# Side-chain substitutions in a minibinder against a PaaI family thioesterase

The starting design was a helical minibinder of 66 residues, and modelling found no settled position for it on its target, a PaaI family thioesterase from Alphaproteobacteria. All structures and binding effects here were computed rather than measured, and may be mistaken.

Target sequence: MSAPGEGQTGLEILTEWKASGKAPGFAGLLGFSVADFGPGYAHLDCPIRPEHANLMKGVHGGVMAGLMDAVTGCALLTLLGSNERFATTDLQVRYLKGAPSDAKRLRAEADIVHRGRTLCVAETRVCSPDGTVHARGSASMMIRPVKRASEDG

Starting binder sequence: SIDLEYIRRRFESLKELAEDDGDDDEVMFVVLLKYFGSAKDLKRYMKDNDLSQEEAVEKFLKELSN

Folding the sequences together gives this model.
């Protein structure tokens, strides 16, 4: 699976992730899967496991923040060409309601609300299947072209 | 009340990260989106104050000069 800017568009990267079910790195560690995506949005699922628990037997807030960070990046990926990459510059998380440790899964959703030439903002939320919103937030991200190291100047 | 010092600090931080690639208008708009919490809330603020997006950005950029 290629990183953005290595000959694949962001949509191609997400298509491969969804088809294989093999999430990269941190997303794989936490068990995130692609539920849906299209231009300017993405949805990720996180089936809840005992390792997601906090000390109070609820879903750890860090799982929700990780999901929100991942899904906002995915939403931006849907708009990136093969010669673009991005880095998140900030993530705001607002925890609204705890999720019980026996929740079956959480879903994070993100929508791109601003796409400039360099900067992008996504809004995001984490919900349970019954529609309860557990967390809400936003991410700002910086888009940069991929510099080709072997290209003659 | 609007926390201009907070907005100034966020604007300066994001300008530094964006370097030559971010113009002041785009950086300020992103700061305002984050400050007001959502695109919907920023639109409400602009409507309540009779400001276009360009006018809101210009207003806050001018206020940072003071």
């Amino acid at each position: 699976m290629s990183a953005p800017g290595e000959g694949q568009t962001g949509l191609e990267i997400l298509t491969e992730w969804k088809a294989s079910g093999k999430a990269p790195g941190f997303a794989g560690l936490l068990g995130f899967s692609v539920a849906d995506f299209g231009p300017g949005y993405a949805h990720l699922d996180c089936p809840i496991r005992p390792e997601h628990a906090n000390l109070m037997k609820g879903v750890h807030g860090g799982v929700m923040a990780g999901l929100m960070d991942a899904v906002t990046g995915c939403a931006l990926l849907t708009l990136l060409g093969s010669n673009e990459r991005f880095a998140t510059t900030d993530l705001q998380v607002r925890y609204l309601k705890g999720a019980p440790s026996d929740a079956k899964r959480l879903r994070a959703e993100a929508d791109i609300v601003h796409r400039g030439r360099t900067l992008c903002v996504a809004e995001t939320r984490v919900c349970s299947p019954d529609g309860t919103v557990h967390a809400r937030g936003s991410a700002s991200m910086m888009i940069r072209p991929v510099k080709r190291a072997s290209e003659d100047g | 009340s609007i926390d201009l010092e907070y907005i100034r600090r966020r604007f300066e931080s994001l300008k530094e990260l964006a370097e030559d690639d971010g113009d002041d208008d785009e950086v300020m708009f992103v700061v305002l989106l984050k400050y007001f919490g959502s695109a919907k809330d920023l639109k409400r603020y602009m409507k309540d104050n009779d400001l276009s997006q360009e006018e809101a950005v210009e207003k806050f950029l001018k206020e940072l000069s003071n």

Each mutant was made from, and compared with, the best design so far, called the reference. All substitutions were in the binder.

## 1. Glu26→Asp

Glu26, in helix 2, had no assignable contacts when it was shortened to aspartate. In simulations, the mutant bound about as favorably as the reference. Keeping the negative charge on a shorter side chain left the placement uncertain, and the starting design remained the reference.

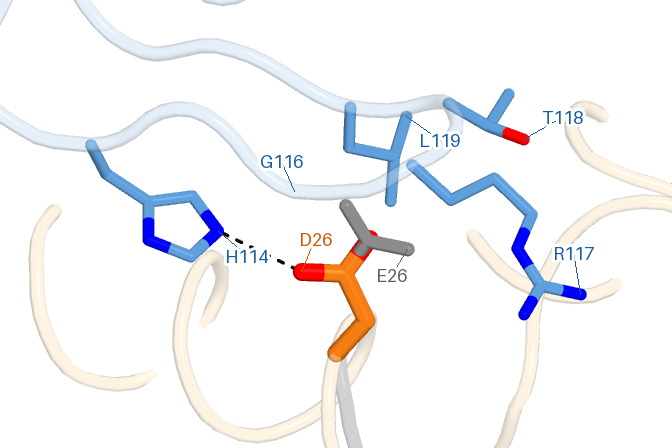
Glu26→Asp, with the old side chain in gray, the new one in orange, and target residues including Gly116, Thr118 and Leu119 in blue. In every panel, a dashed line is a polar contact in that particular model; some don't hold up in repeat predictions, and the text doesn't count them.

## 2. Leu14→Ala and Lys34→Arg

Leu14 in helix 1 was trimmed to alanine, and Lys34 in helix 2 became arginine; neither had defined partners. Predicted affinity fell. No reliable arrangement emerged, and the loss of hydrophobic bulk could not be separated from the change of cationic group.

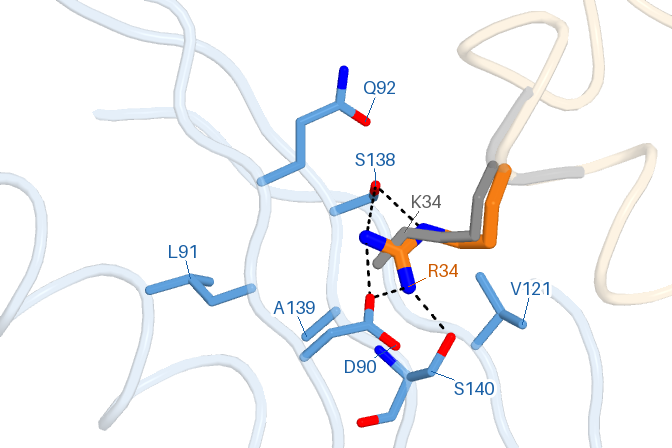
Lys34→Arg beside target Asp90, Gln92 and Ser138.

## 3. Glu19→Tyr and Glu26→Gln

Two acidic residues with no established contacts were made neutral: Glu19, in the loop after helix 1, and Glu26. Computed association was disfavored relative to the reference. The complex remained too uncertain to suggest a cause.

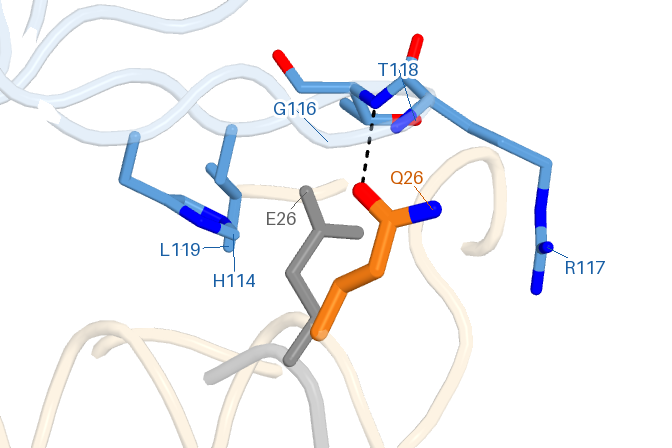
Glu26→Gln near target Gly116, Arg117 and Thr118.

## 4. Leu17→Met and Leu33→Tyr

Leu17 in helix 1 and Leu33 in helix 2, both without known partners, became a flexible methionine and an aromatic tyrosine. The modelled mutant bound less favorably than the reference. It offered no dependable contacts to explain the loss.

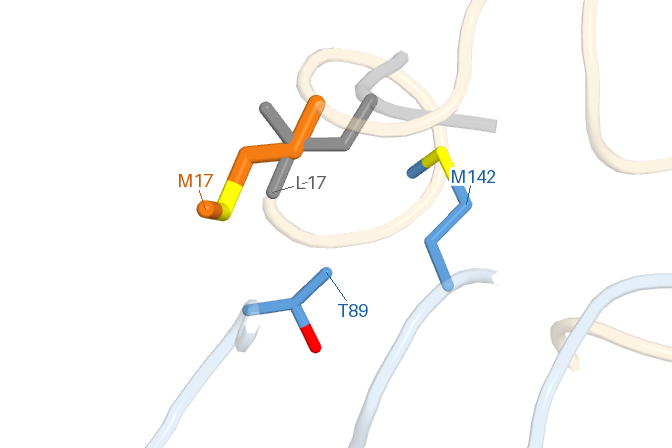
Leu17→Met with target Thr89 and Met142.

## 5. Glu26→Gln

Glu26, still unplaced on the target, was changed to glutamine alone. Expected affinity was reduced, and the binder again found no clear seat. Because glutamine is nearly the same size as glutamate, the result suggested that the negative charge mattered.

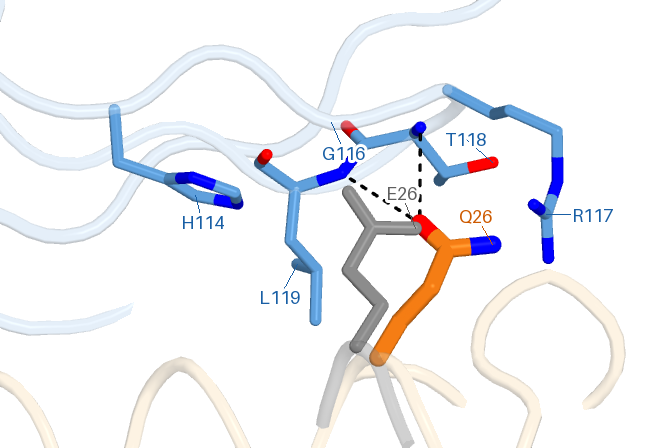
Glu26→Gln alongside target His114, Thr118 and Leu119.

## 6. Glu26→Asn

The same glutamate was replaced with the shorter amide, asparagine. Association was predicted to be less favorable than for the reference. The geometry stayed unresolved, but the contrast with the tolerated, similarly sized aspartate again pointed to the carboxylate.

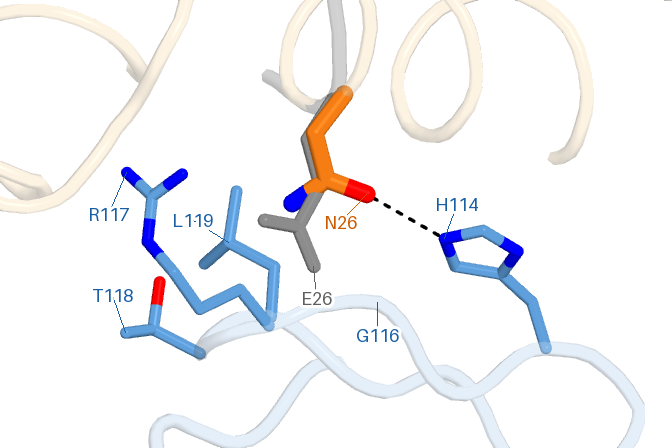
Glu26→Asn near target Gly116, Thr118 and Leu119.

## 7. Val27→Phe and Lys34→Ile

In helix 2, Val27 gained an aromatic ring and Lys34 became a branched hydrophobic residue; neither had reliable contacts beforehand. Simulated binding was about as favorable as that of the reference, which was retained. Together, these hydrophobic additions did not settle the binder on the target.

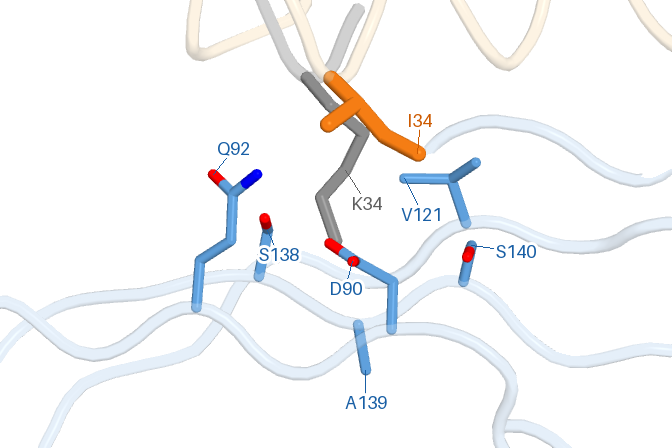
Lys34→Ile with target Asp90, Val121 and Ala139.

## 8. Glu26→Arg

The charge of Glu26, whose partners remained undefined, was reversed with arginine. Computed affinity decreased. No trustworthy placement appeared, although the loss was consistent with a preference for an acid here.

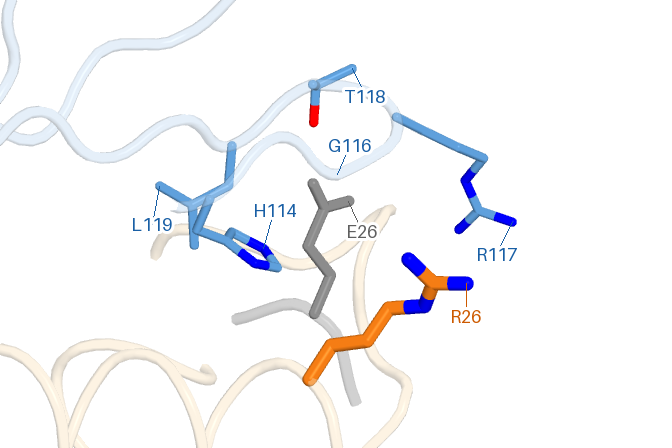
Glu26→Arg near target His114, Arg117 and Leu119.

## 9. Lys34→Met

Lys34, with no assigned contacts, became methionine, which is also long and unbranched but carries no charge. Predicted association was strongly favored, and this mutant became the reference.

The binder now took a defined position on the target's β-strands, with Met34 lying against target Asp90, Gln92, Ser138, Ala139 and Ser140. Although most of these residues are polar, covering them with a charged group means stripping water from that charge. Methionine probably filled the site without this cost. Isoleucine had brought no such gain, perhaps because of its branched shape or the accompanying Phe27.

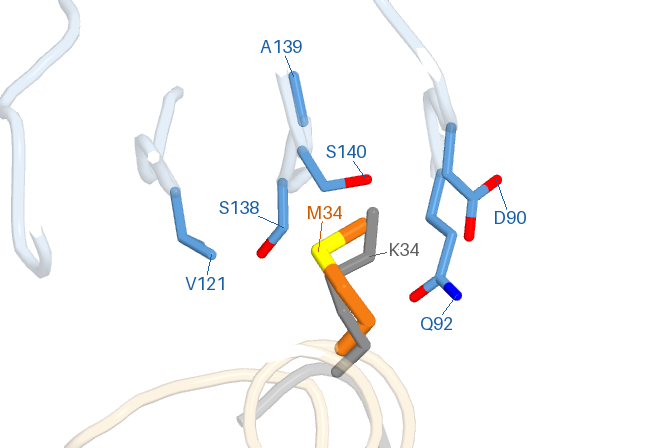
Lys34→Met among target Asp90, Gln92, Ser138, Ala139 and Ser140.

## 10. Glu26→Tyr

In the new reference, Glu26 rested against target Gly116 and Leu119 and hydrogen-bonded to the Leu119 backbone. With tyrosine in its place, the mutant bound far less favorably in simulations and lost its defined position.

A carboxylate is a good acceptor for backbone NH groups. That role could explain why aspartate had been tolerated, whereas the neutral amides, arginine and now tyrosine were not.

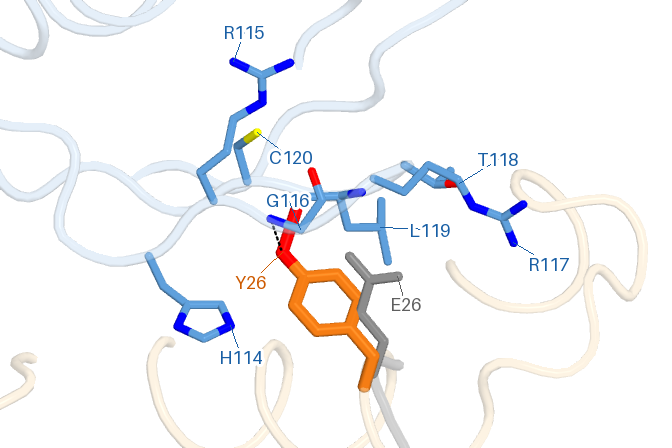
Glu26→Tyr beside the target segment from His114 to Cys120.

## 11. Ala18→Trp

Ala18 in helix 1, which only grazed target Met142, was enlarged to tryptophan. Predicted affinity dropped sharply. The indole ring met target Thr118 and Leu119, but the backbone of binder Asp21 lost its hydrogen bond to Thr118. The added bulk may have pushed the binder's loop out of position.

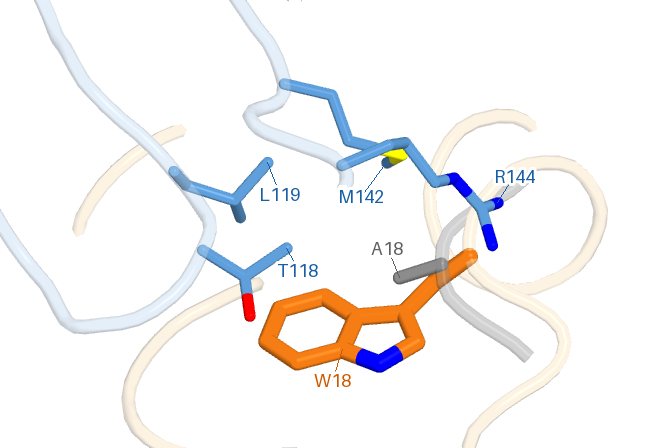
Ala18→Trp with target Thr118, Leu119, Met142 and Arg144.

## 12. Phe29→Leu

Phe29 in helix 2, which lay against target His114, became leucine. Modelled association was on par with the reference, and phenylalanine was kept. Leu29 scarcely reached His114, suggesting that the aromatic contact contributed little.

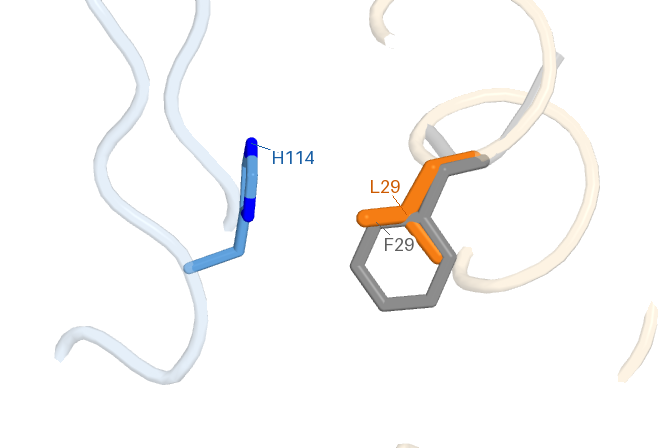
Phe29→Leu next to target His114.

## 13. Leu14→Val and Ser38→Asn

Leu14, which contacted target Thr89 and Leu119, became valine, while Ser38, a loop residue just brushing target Glu123, became asparagine. In simulations, the mutant bound far less favorably than the reference.

Val14 kept Leu119 but lost Thr89, which binder Leu17 now touched, and Asn38 settled against Glu123. The shorter side chain at position 14 was a plausible cause, though the pair did not isolate it.

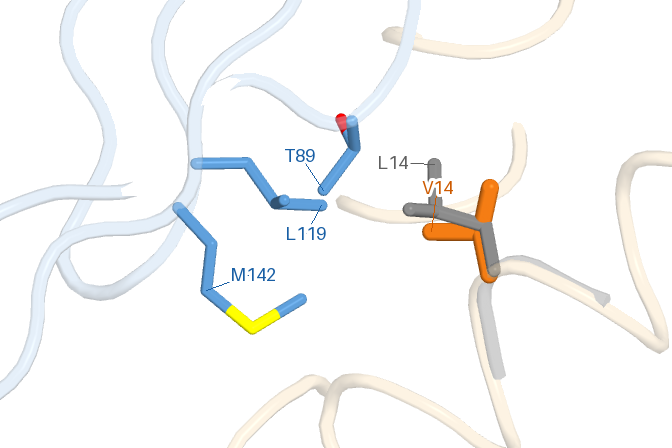
Leu14→Val with target Thr89, Leu119 and Met142.

## 14. Leu14→Ser

Leu14, spanning target Thr89 and Leu119, was this time changed alone, to a small polar serine. Expected affinity was greatly reduced. Ser14 made no lasting contact, and although binder Leu17 again reached Thr89, it did not compensate. The site appeared to need leucine's hydrophobic reach, in keeping with the losses in the alanine and valine double mutants.

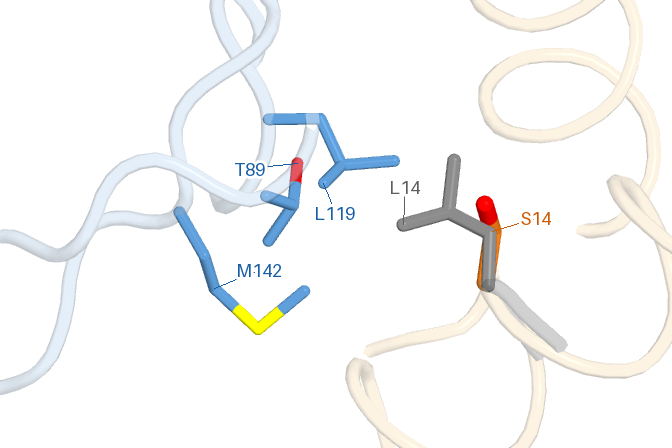
Leu14→Ser near target Thr89, Leu119 and Met142.

## 15. Gly22→Ala and Ser38→Thr

Two loop residues each gained a methyl group: Gly22, which had no persistent target contact, and Ser38, which lightly touched target Glu123. Computed association was favored over the reference, and both substitutions were carried forward with Met34.

Ala22 nestled against target Thr118 and Leu119, and Thr38 against Glu123. Binder Glu26 gained a hydrogen bond to the Thr118 backbone, and binder Leu17 reached target Thr89. The small additions may have filled gaps, and alanine may have stiffened its loop, but neither substitution could be credited alone.

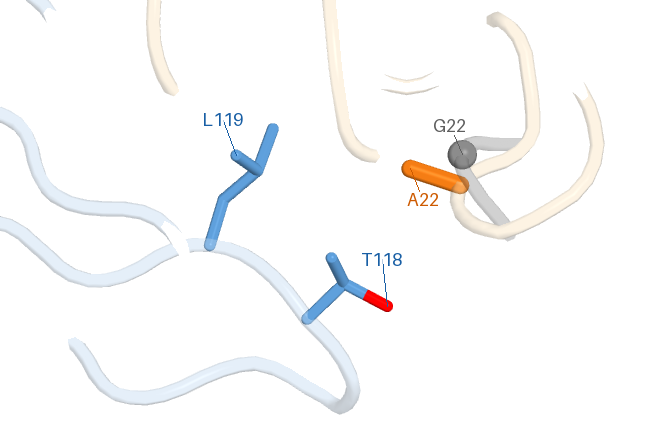
Gly22→Ala beside target Thr118 and Leu119.

## 16. Asp48→Glu

Asp48 in helix 3, which made no sustained contact with the target, was lengthened to glutamate. The simulated mutant bound about as favorably as the reference and was not adopted. Glu48 also stayed clear of the interface, which probably explained the result.

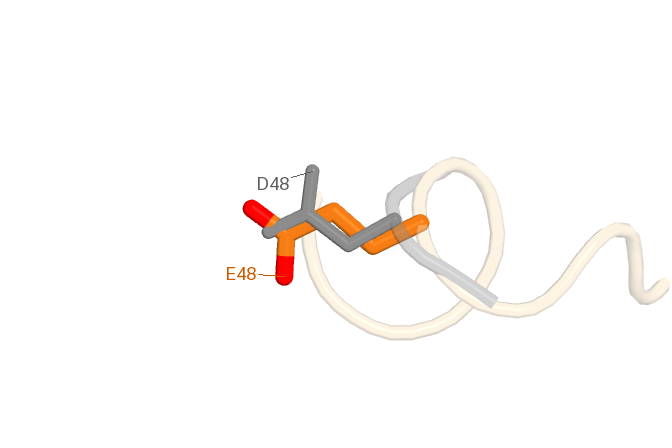
Asp48→Glu, with no target residue close enough to be drawn.

## 17. Met34→Lys

Met34, seated on target Asp90, Gln92 and Ser138 through Ser140, was returned to lysine. Predicted affinity fell steeply.

Lys34 still touched Asp90 and Gln92, and formed a salt bridge with Asp90 and hydrogen bonds to the side chain and backbone of Ser138. However, the close packing along Ser138, Ala139 and Ser140 was gone. The new polar bonds apparently could not repay that loss and the cost of partly burying a charge.

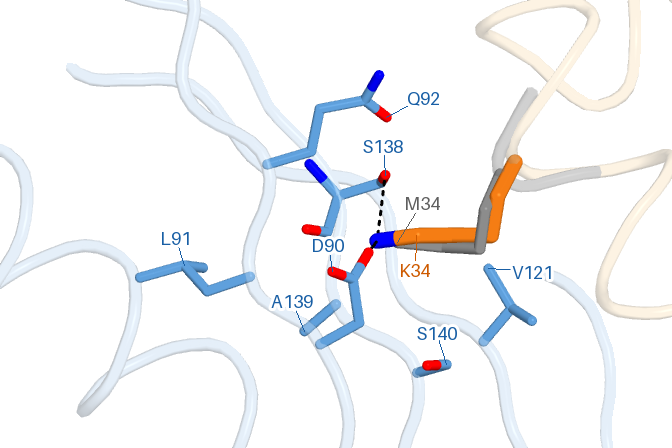
Met34→Lys among target Asp90, Gln92, Ser138, Ala139 and Ser140.

## 18. Glu26→Tyr

Tyrosine again replaced Glu26, which now touched target Gly116 and Leu119 and hydrogen-bonded to the backbones of Arg117, Thr118 and Leu119. Modelled association was strongly disfavored relative to the reference. The binder once more lost its defined position, suggesting that Ala22 and Thr38 could not make up for the acidic anchor.

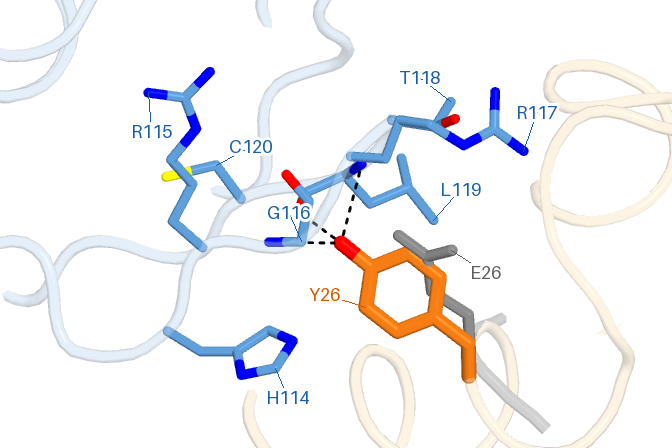
Glu26→Tyr near target Gly116, Arg117, Thr118 and Leu119.

## The final design and what the target favors

The best design was mutant 15, carrying Gly22→Ala, Lys34→Met and Ser38→Thr. It was predicted to bind far more favorably than the starting design, through a well-defined interface.

Final binder sequence: SIDLEYIRRRFESLKELAEDDADDDEVMFVVLLMYFGTAKDLKRYMKDNDLSQEEAVEKFLKELSN

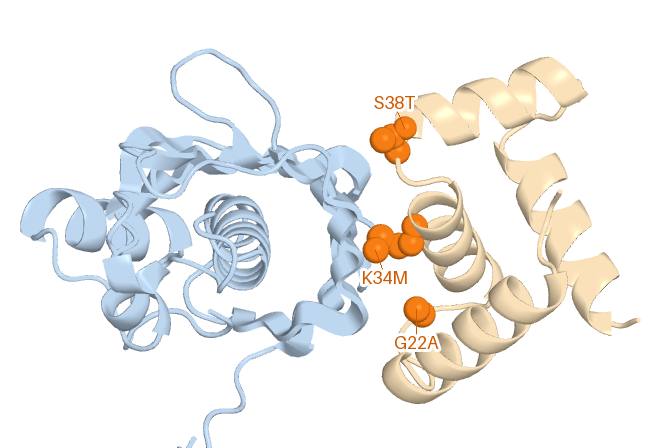
The whole final complex, with the target in pale blue, the binder in pale orange, and side chains that differ from the start as orange spheres.

The predictions favored three main anchors on the binder. Position 34 suited a neutral, flexible methionine lying across target Asp90, Gln92 and Ser138 through Ser140. Position 26 called for an acid, with glutamate bonding to the target backbone from Arg117 to Leu119. Position 14 favored a leucine-sized hydrophobic side chain reaching both Thr89 and Leu119 of the target.

Around these, binder Ala22 and Thr38 were favored as a pair, while position 29 accepted phenylalanine or leucine. Other modelled contacts were never tested individually. Binder Arg10 formed a salt bridge with target Asp90, and binder Val30 and Leu33 together covered target His114, Leu119 and Val121. The backbones of binder Leu17, Asp21 and Ala39 hydrogen-bonded to target Arg144, Thr118 and Glu123, respectively.

The predictions disfavored a neutral or positive residue at position 26, a small polar one at 14, tryptophan's bulk at 18, and lysine at 34, even when it formed a salt bridge.